# Editing an antibody Fv against ribosomal protein uL29

The target was the bacterial large ribosomal subunit protein uL29.

Target sequence: MKNSEILNLTTEEIVDQIAEERTTLSKLKFAHAVSAIENPNRIKYARKAIARLQTELSNRKSADASTEGETATEAQ

Starting VH and VL, each numbered sequentially: VH: QVQLVQSGAEVKKPGASVKVSCKASGYTFTDLSIHWVRQAPGQGLEWMGYIIPSTGFTKYAQNFQDRVTMTRDTSISTAYMELSRLRSDDTAVYYCARHMDIRRGNEFFAYWGQGTTVTVSS VL: DIVMSQSPSSLSASVGDRVTITCKSSQSLLDSFGRYNLLAWYQQKPGKSPKLLIYWASTRESGVPDRFSGSGSGTDFTLTISSLQPEDFATYYCQQALSGYTFGQGTKLEIK

Here is the predicted structure of the unmutated complex.
Amino acid sequence: MKNSEILNLTTEEIVDQIAEERTTLSKLKFAHAVSAIENPNRIKYARKAIARLQTELSNRKSADASTEGETATEAQ
Amino acid sequence: QVQLVQSGAEVKKPGASVKVSCKASGYTFTDLSIHWVRQAPGQGLEWMGYIIPSTGFTKYAQNFQDRVTMTRDTSISTAYMELSRLRSDDTAVYYCARHMDIRRGNEFFAYWGQGTTVTVSS
Amino acid sequence: DIVMSQSPSSLSASVGDRVTITCKSSQSLLDSFGRYNLLAWYQQKPGKSPKLLIYWASTRESGVPDRFSGSGSGTDFTLTISSLQPEDFATYYCQQALSGYTFGQGTKLEIK
């Protein structure tokens, strides 16, 4: 999934995609451990996909928090 | 101009299946999810699920999990919703919908198809 | 599962009246940083698809007349039509988008 496509996902859709990629990664890791015939690059690509999705989710949380971080009370 | 154009009305017997199409234009079809929402006569709106056209990933509402299939054909910018084992209470107008363009507001449906009436008669 | 409750279920009013429709959610719709209420209002006329009126509880969609306004926060939300027009005969739905997509049951507005 391209970064531009990730930017167009809703926050809930990003969460759904992370769950899907984690399931895929778990299946790939199990298949590799059992037979070692799985392509290790598929594991690497799945990890990168999760990282991109998590980065965007974190960016949205940071953007929402920036206005709240200007609140003086107990914001220490 | 974003448009979602749906297939025509369908009349079905109980136990049959129906497949509704939704052709998108005016934007890059693979950029945004397509959602499906139905409305029984005199009733409110009920969300059914969505598809991500670039990957084919789907998520279905619990009530439809075992009967609904959402697919797409990216070559003709068209999404499909198929509902199987139809019952009389599946009589409804079925809509496809797309989110707003604005990133911060993209959780809300700004673009809707015209609706497809599906009648399930005993 | 977030339950959305609208009131009233139906209402009759005259042209020029101020109309208020309420929507309550079973849990707060405020995002985790307290900035946006993830709540929208839709208008649906007979035989037509829904039209987005208000998003983030209070922001009007482009092309929506300024007589439509949304207010509220957390669990309690209000759609107000400040001076009812004949073309406002419709059913109105609220929708939450915090977790899944749940619509209120609708409020049918009839013009006397």
């Amino acid at each position: 999934m391209k970064n531009s496509e990730i930017l167009n996902l809703t926050t809930e859709e990003i969460v759904d995609q992370i769950a899907e990629e984690r399931t895929t990664l778990s299946k790939l890791k199990f298949a590799h451990a059992v037979s070692a015939i799985e392509n290790p690059n598929r594991i690497k690509y799945a990890r990168k996909a999760i990282a991109r999705l998590q980065t965007e989710l974190s960016n949205r949380k940071s953007a929402d928090a920036s206005t709240e971080g200007e609140t003086a009370t107990e914001a220490q | 101009q974003v448009q979602l154009v749906q297939s025509g009305a369908e009349v079905k017997k109980p136990g049959a299946s129906v497949k509704v199409s939704c052709k998108a234009s005016g934007y890059t079809f693979t950029d945004l999810s397509i959602h499906w929402v139905r409305q029984a006569p005199g009733q409110g709106l009920e969300w059914m699920g969505y598809i991500i056209p670039s990957t084919g990933f789907t998520k279905y509402a619990q009530n439809f999990q075992d009967r609904v299939t959402m697919t797409r054909d990216t070559s003709i910018s068209t999404a499909y919703m198929e509902l199987s084992r139809l019952r009389s209470d599946d009589t409804a107008v079925y809509y496809c919908a797309r989110h707003m363009d604005i990133r911060r507001g993209n959780e809300f449906f700004a673009y809707w198809g015209q609706g497809t009436t599906v009648t399930v008669s005993s | 599962d977030i339950v959305m409750s609208q009131s009233p279920s139906s209402l009759s009013a005259s042209v020029g009246d101020r109309v208020t429709i309420t929507c309550k959610s079973s849990q707060s719709l405020l995002d985790s940083f307290g900035r946006y209420n993830l709540l929208a209002w839709y208008q649906q006329k007979p035989g037509k698809s829904p039209k987005l009126l208000i998003y983030w509880a209070s922001t009007r969609e482009s092309g929506v007349p300024d007589r439509f306004s949304g207010s509220g926060s957390g669990t309690d939300f209000t759609l107000t039509i400040s001076s009812l027009q004949p073309e406002d005969f419709a059913t109105y739905y609220c929708q939450q988008a915090l977790s899944g997509y749940t619509f209120g049951q609708g409020t049918k507005l009839e013009i006397k």

All structures here were computer models, and the binding outcomes drawn from them were predicted rather than measured.

## VH CDR3 and the target's N-terminal segment

The first trial made the edit VH I102G, replacing an isoleucine that had no consistent contact with the target. The variant scored above the starting design and became the parent sequence, the basis for further edits and comparisons. The glycine's backbone formed a hydrogen bond to target N8. Removing the branched side chain probably let the loop settle closer.

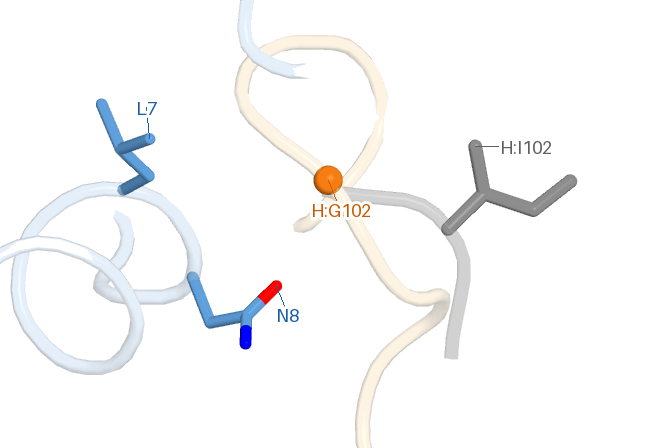
VH I102G beside target L7 and N8, with the old side chain in gray, the new residue in orange and the target's residues in blue. Dashes in these pictures mark polar contacts in a single prediction; the text follows the consensus of the predictions, so the two can differ.

Next came VH H99D, at a histidine that rested against target T10. The modelled interface deteriorated sharply, and the edit was dropped. No reliable binding arrangement emerged, so there were no new contacts to read. A negative charge may be unwelcome so near the acidic target E13.

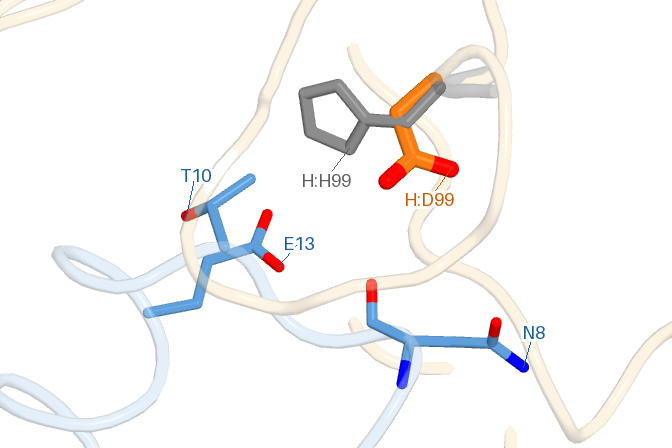
VH H99D laid onto the earlier design's pose, with target N8, T10 and E13.

VH H99Q replaced the same histidine, while VH G102I reverted the glycine bonded to target N8. The pair scored below the parent sequence. Both new residues only grazed the target, and the binder shifted, losing contacts with target M1, N8 and E13. Because an earlier gain was also undone, the glutamine's own effect was unclear.

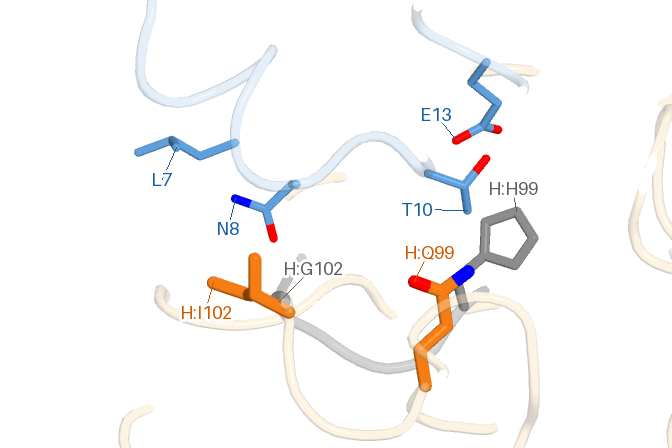
VH H99Q and G102I with target L7, N8, T10 and E13.

Another trial combined VH G102L, VH R103Q and VL S32W. Beside the glycine's bond to target N8, the arginine had made a backbone hydrogen bond with target L7, a salt bridge with E56 and contact with R60. The serine had brushed target K61. The modelled interface deteriorated. In a shifted pose, the tryptophan lay against target T11 and E12, but the leucine had no lasting contact and the glutamine only skimmed target L7. The new contacts apparently could not replace those lost.

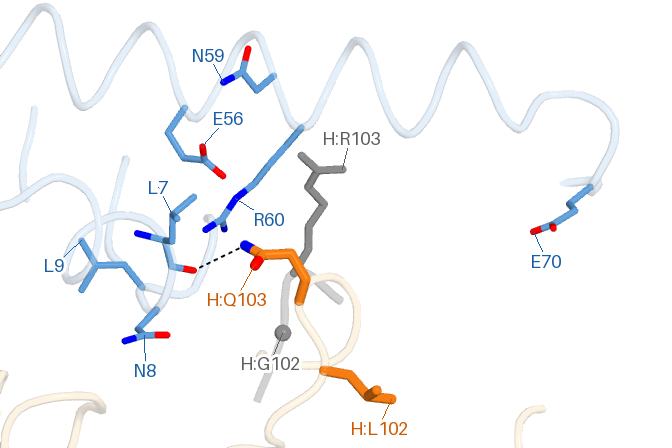
VH R103Q and G102L near target L7, N8, E56 and R60.

VH D101L, G102L and N106L put three leucines into the loop. The aspartate had lightly touched target N8, the glycine had bonded to it, and the asparagine had hydrogen-bonded to the backbone of target N8 and L9 while contacting T10. This variant scored below the parent sequence. VH L106 still met target T10, but the hydrogen bonds were gone. Leucine side chains cannot satisfy polar backbone groups, which may explain part of the loss.

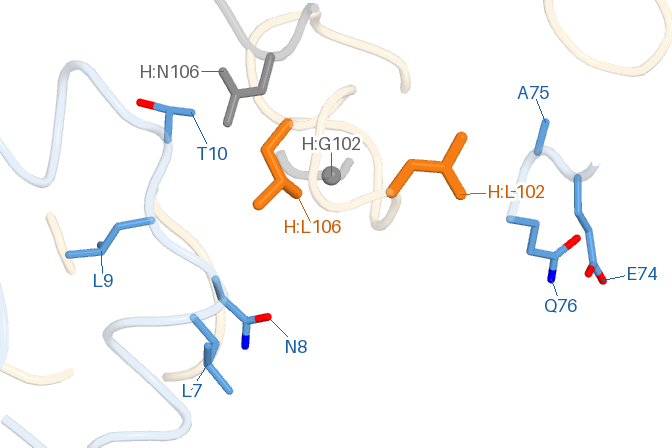
VH N106L and G102L with target N8, L9, T10 and E74.

## Around target E12 and D16

VL Y101R replaced a CDR3 tyrosine that only grazed target T10 and E12. It scored about level with the parent sequence and was not kept. The arginine formed a salt bridge with target E12, while VH R103 stopped resting on target R60. These changes may have cancelled, or the new charge pair may have been worth little.

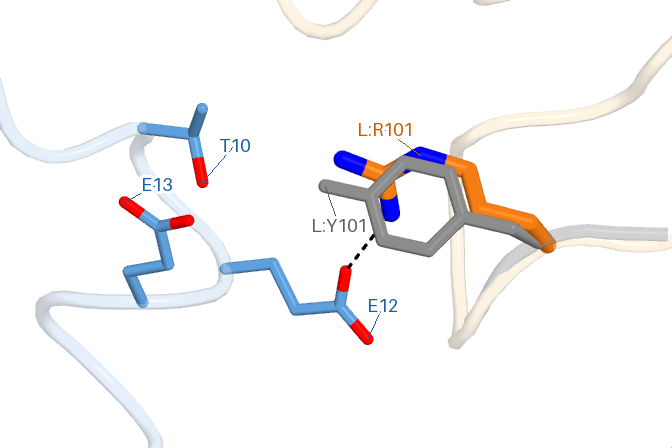
VL Y101R with target T10, E12 and E13.

VL Y101R was then paired with VL S99N, at a serine in faint contact with target E12. The modelled interface was essentially no better or worse, and the parent sequence stayed. The same bridge appeared and the same contact with target R60 disappeared. The asparagine remained as peripheral as the serine and seemed to add nothing.

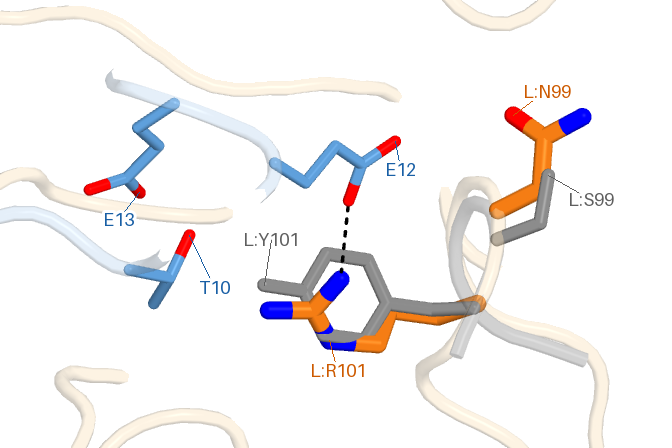
VL Y101R and S99N with target T10, E12 and E13.

VH K59M changed a CDR2 lysine that formed salt bridges with target E12 and D16. The variant scored below the parent sequence. Methionine still lay against target D16 but lost both bridges, and new contacts from VL R35 to target T67 and E68 did not compensate. Since methionine has a similar reach, the lysine's charge was probably what mattered.

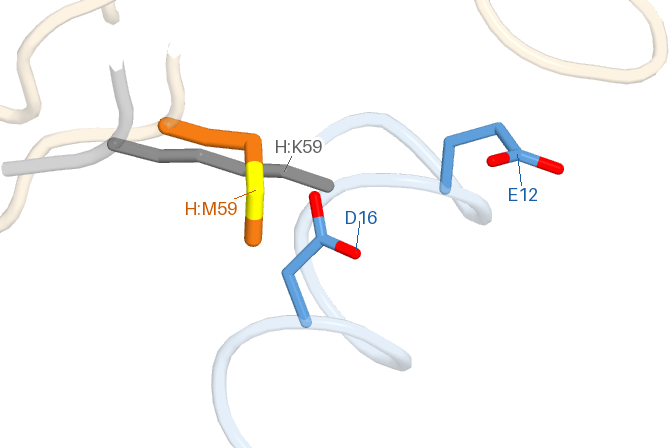
VH K59M with target E12 and D16.

## The loops facing target N8, T10 and R60

VH D31T and R103L were tried together. The aspartate had a salt bridge with target K2 and a backbone hydrogen bond to N8, and the arginine engaged target L7, E56 and R60. The modelled interface deteriorated. The threonine made only glancing contacts, the leucine held only target L7, and neighbouring hydrogen bonds to target N8 and L9 disappeared. Losing both charge pairs was a plausible cause.

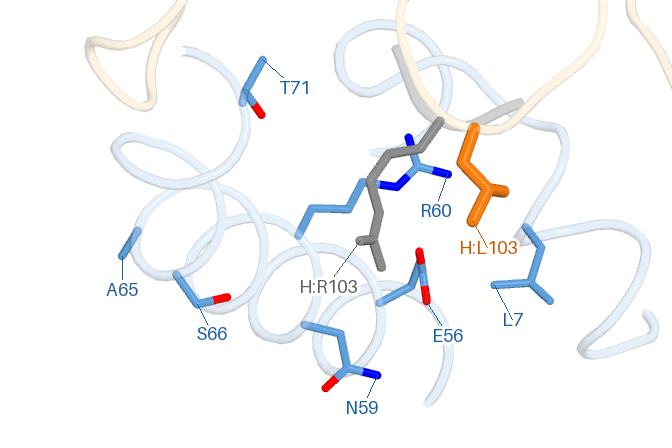
VH R103L with target L7, E56 and R60.

The next trial paired VH L32F, at a leucine resting on target N8, with VH R104L, at an arginine that scarcely reached target S66. The modelled interface improved, and both edits entered the parent sequence. The phenylalanine stayed against target N8, and the new leucine settled against target R60. VH H99 gained a hydrogen bond to the backbone of target N8, although VH G102 lost its bond to that residue. A broader ring or less positive charge near target R60 could have helped, but neither edit was tested alone.

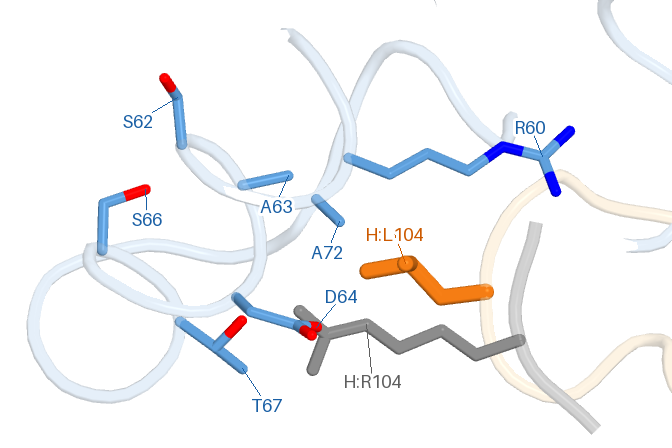
VH R104L with target R60, A63, D64 and S66.

VH F57K and R103K introduced two lysines. The phenylalanine had lain across target D16, Q17 and E20, and the arginine had contacted target L7, E56 and R60. The variant scored far below the parent sequence. VH K57 traded the ring's broad contact for a salt bridge with target E21, while VH K103 merely brushed target R60. Positive charge alone apparently could not stand in for the shapes of these side chains.

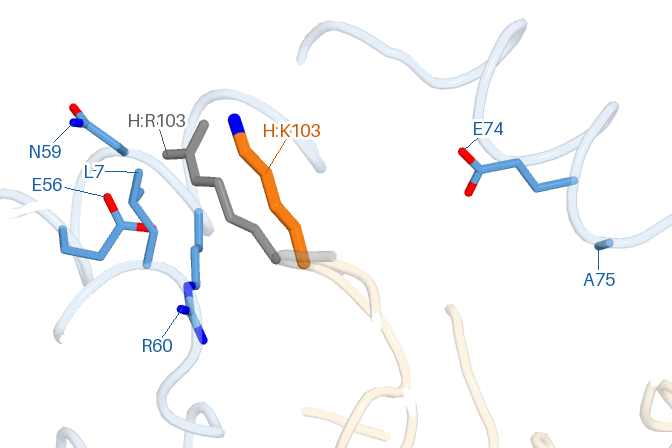
VH R103K with target L7, E56 and R60.

VH R103H changed that arginine again, alongside VH S54E, at a serine hydrogen-bonded to target E5. The modelled interface deteriorated severely. The binder could not be placed reliably, leaving no contacts to interpret. The glutamate may have repelled target E5, and a short, mostly neutral histidine would be a poor partner for target E56.

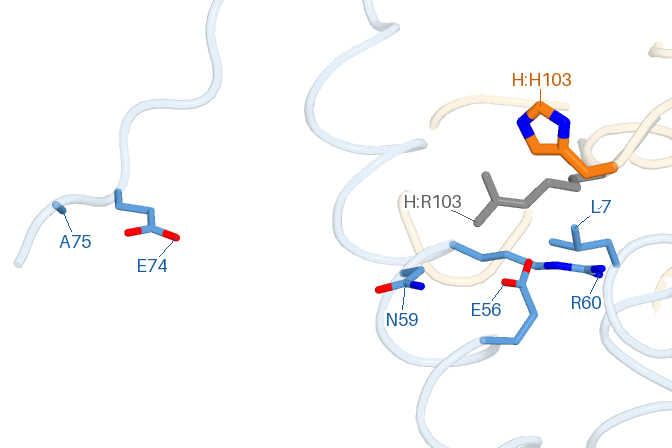
VH R103H with target L7, E56 and R60.

VL Y101K revisited the tyrosine that now only skimmed target T10. The result was on a par with the parent sequence, which was retained. The lysine found no steady partner, and a few contacts elsewhere rearranged. With tyrosine, arginine and lysine all faring alike, this position seemed to contribute little.

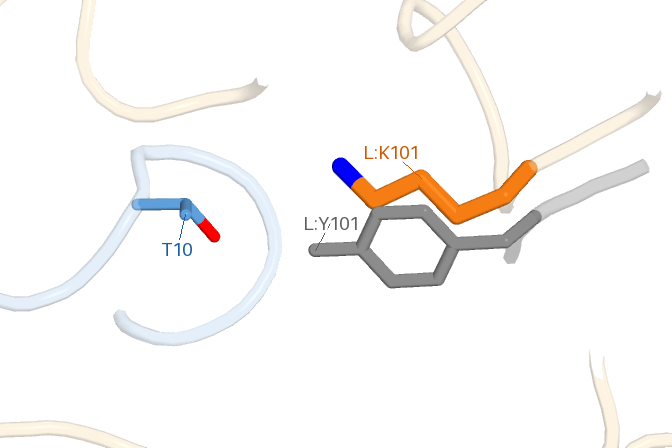
VL Y101K beside target T10.

VH R103N was a lone edit to the arginine that touched target L7, bridged to E56 and bonded through its backbone to R60. It scored below the parent sequence. Asparagine preserved the contact with target L7 and the backbone bond, but lost the salt bridge. That pointed to the pairing with target E56, which none of the replacements reproduced, as the arginine's likely contribution.

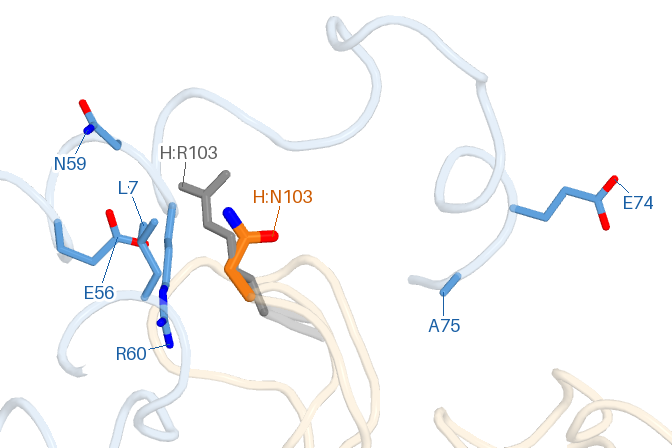
VH R103N with target L7, E56 and R60.

## VH CDR2 and the surrounding loops

VH I52R replaced an isoleucine nestled against target M1 and Q17, and VL A97N replaced an alanine at the edge of target E12. Together they scored far below the parent sequence. The arginine contacted target L9 and hydrogen-bonded to Q17 and the backbone of E13, but it left target M1, and VH F57 lost target Q17. The contacts did not clearly explain so large a drop, though crowding a charge into a snug site may have contributed.

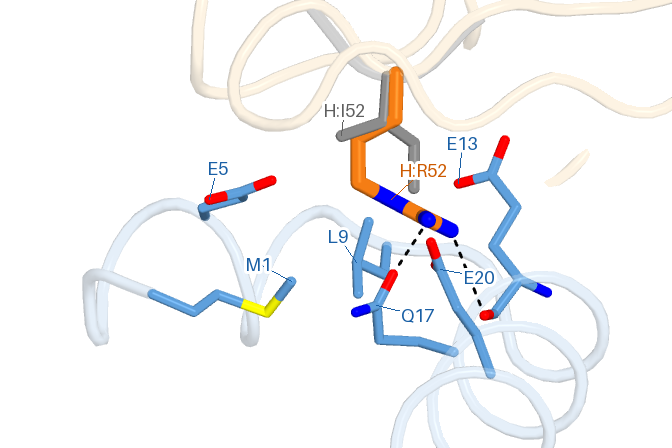
VH I52R with target M1, L9, E13 and Q17.

VH Y50R, VH I52Y and VL L98D followed. The tyrosine had leaned on target E13 and hydrogen-bonded to D16, the isoleucine had met target M1 and Q17, and the leucine had grazed target E12. The modelled interface deteriorated greatly. VH R50 formed salt bridges with target E13 and D16, VH Y52 met target L9 and Q17, and VL D98 had no stable partner. However, the hydrogen bonds from VH H35 to target E13 and from VL G100 to target E12 vanished. Disrupting that network may have outweighed the new bridges.

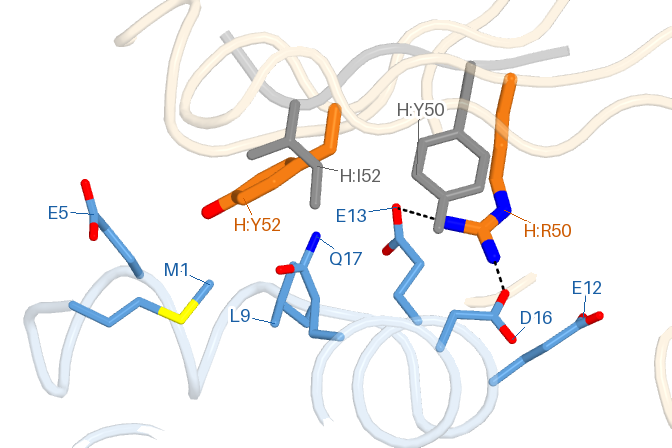
VH I52Y and Y50R with target M1, L9, E13, D16 and Q17.

Another trial combined VH H99R, VH E107P and VL N37Y. The histidine had bonded to the backbone of target N8 and, like the glutamate, rested on target T10. The asparagine had no regular contact. The variant scored above the parent sequence, and all three edits were carried forward.

VH R99 kept the hydrogen bond and lay against target N8, VH P107 met target T10, and VL Y37 made no steady contact. VL R35 gained a bond to the backbone of target A63, while VH R103 let go of target L7 and R60. Proline may have stiffened the loop, and a more positive charge may have suited target E12 and E13, but no single edit could be credited.

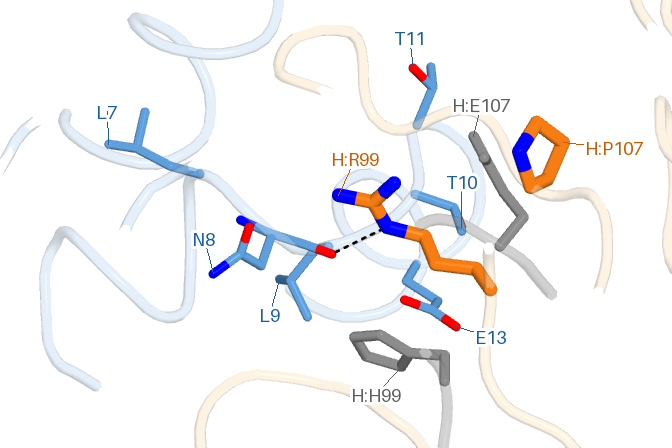
VH H99R and E107P with target N8, T10 and E13.

VH F57V, VL F33Y and VL W56M changed three aromatic residues. The first had covered target D16, Q17 and E20, the second target T11, R60 and K61, and the third target E68. The modelled interface deteriorated, and the edits were discarded. The valine retained only target E20, the tyrosine only target K61, and the methionine nothing steady. VH I52 and S54 also lost their contacts. Reduced surface contact was the likely cause.

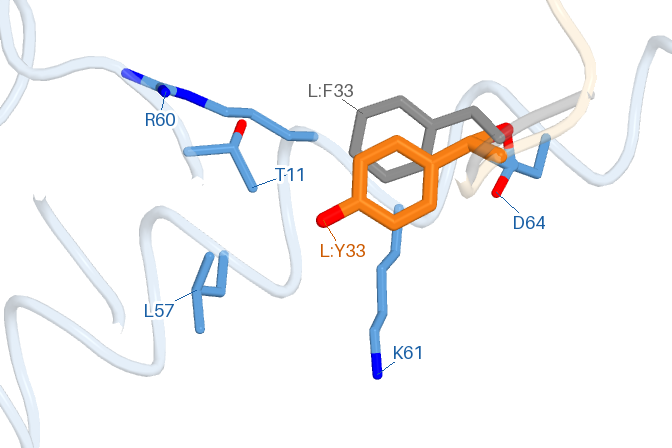
VL F33Y, with the old binder laid onto the new pose, near target T11, R60 and K61.

## The interface as a whole

The best design carried VH L32F, H99R, I102G, R104L and E107P, plus VL N37Y. It scored far above the starting design, and its interface was predicted with confidence.

Its sequence: VH: QVQLVQSGAEVKKPGASVKVSCKASGYTFTDFSIHWVRQAPGQGLEWMGYIIPSTGFTKYAQNFQDRVTMTRDTSISTAYMELSRLRSDDTAVYYCARRMDGRLGNPFFAYWGQGTTVTVSS VL: DIVMSQSPSSLSASVGDRVTITCKSSQSLLDSFGRYYLLAWYQQKPGKSPKLLIYWASTRESGVPDRFSGSGSGTDFTLTISSLQPEDFATYYCQQALSGYTFGQGTKLEIK

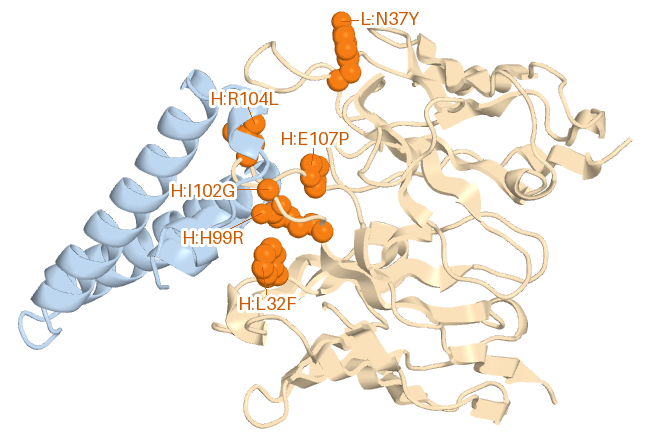
The whole final complex, with the target in pale blue, the binder in pale orange and side chains that differ from the start as orange spheres.

Against the target's acidic helix, the predictions favored well-placed polar partners: VH S33 and H35 for target E13, VH Y50 for target E13 and D16, and a positive VH K59 for target E12 and D16. Beside them, they favored hydrophobic VH I52 and aromatic VH F57. Aromatic VL F33 and W56 extended the contact to target R60, K61 and E68.

Around target N8 to T10, the preferred combination was a ring at VH 32, a hydrogen-bond donor such as arginine at VH 99, glycine at VH 102 and proline at VH 107, with leucine at VH 104 reaching target E68. Arginine was preferred at VH 103 whenever it was tested, although it was no longer among the main contacts in the final model.

The predictions disfavored aspartate at VH 99, loss of the charge at VH 59, and combinations that put bulk at VH 52 or 102, an acid at VH 54 or a non-aromatic residue at VH 57. No variant improved simply by gaining a salt bridge, so the models favored adding positive charge only where the close fit and hydrogen bonds along the acidic helix survived.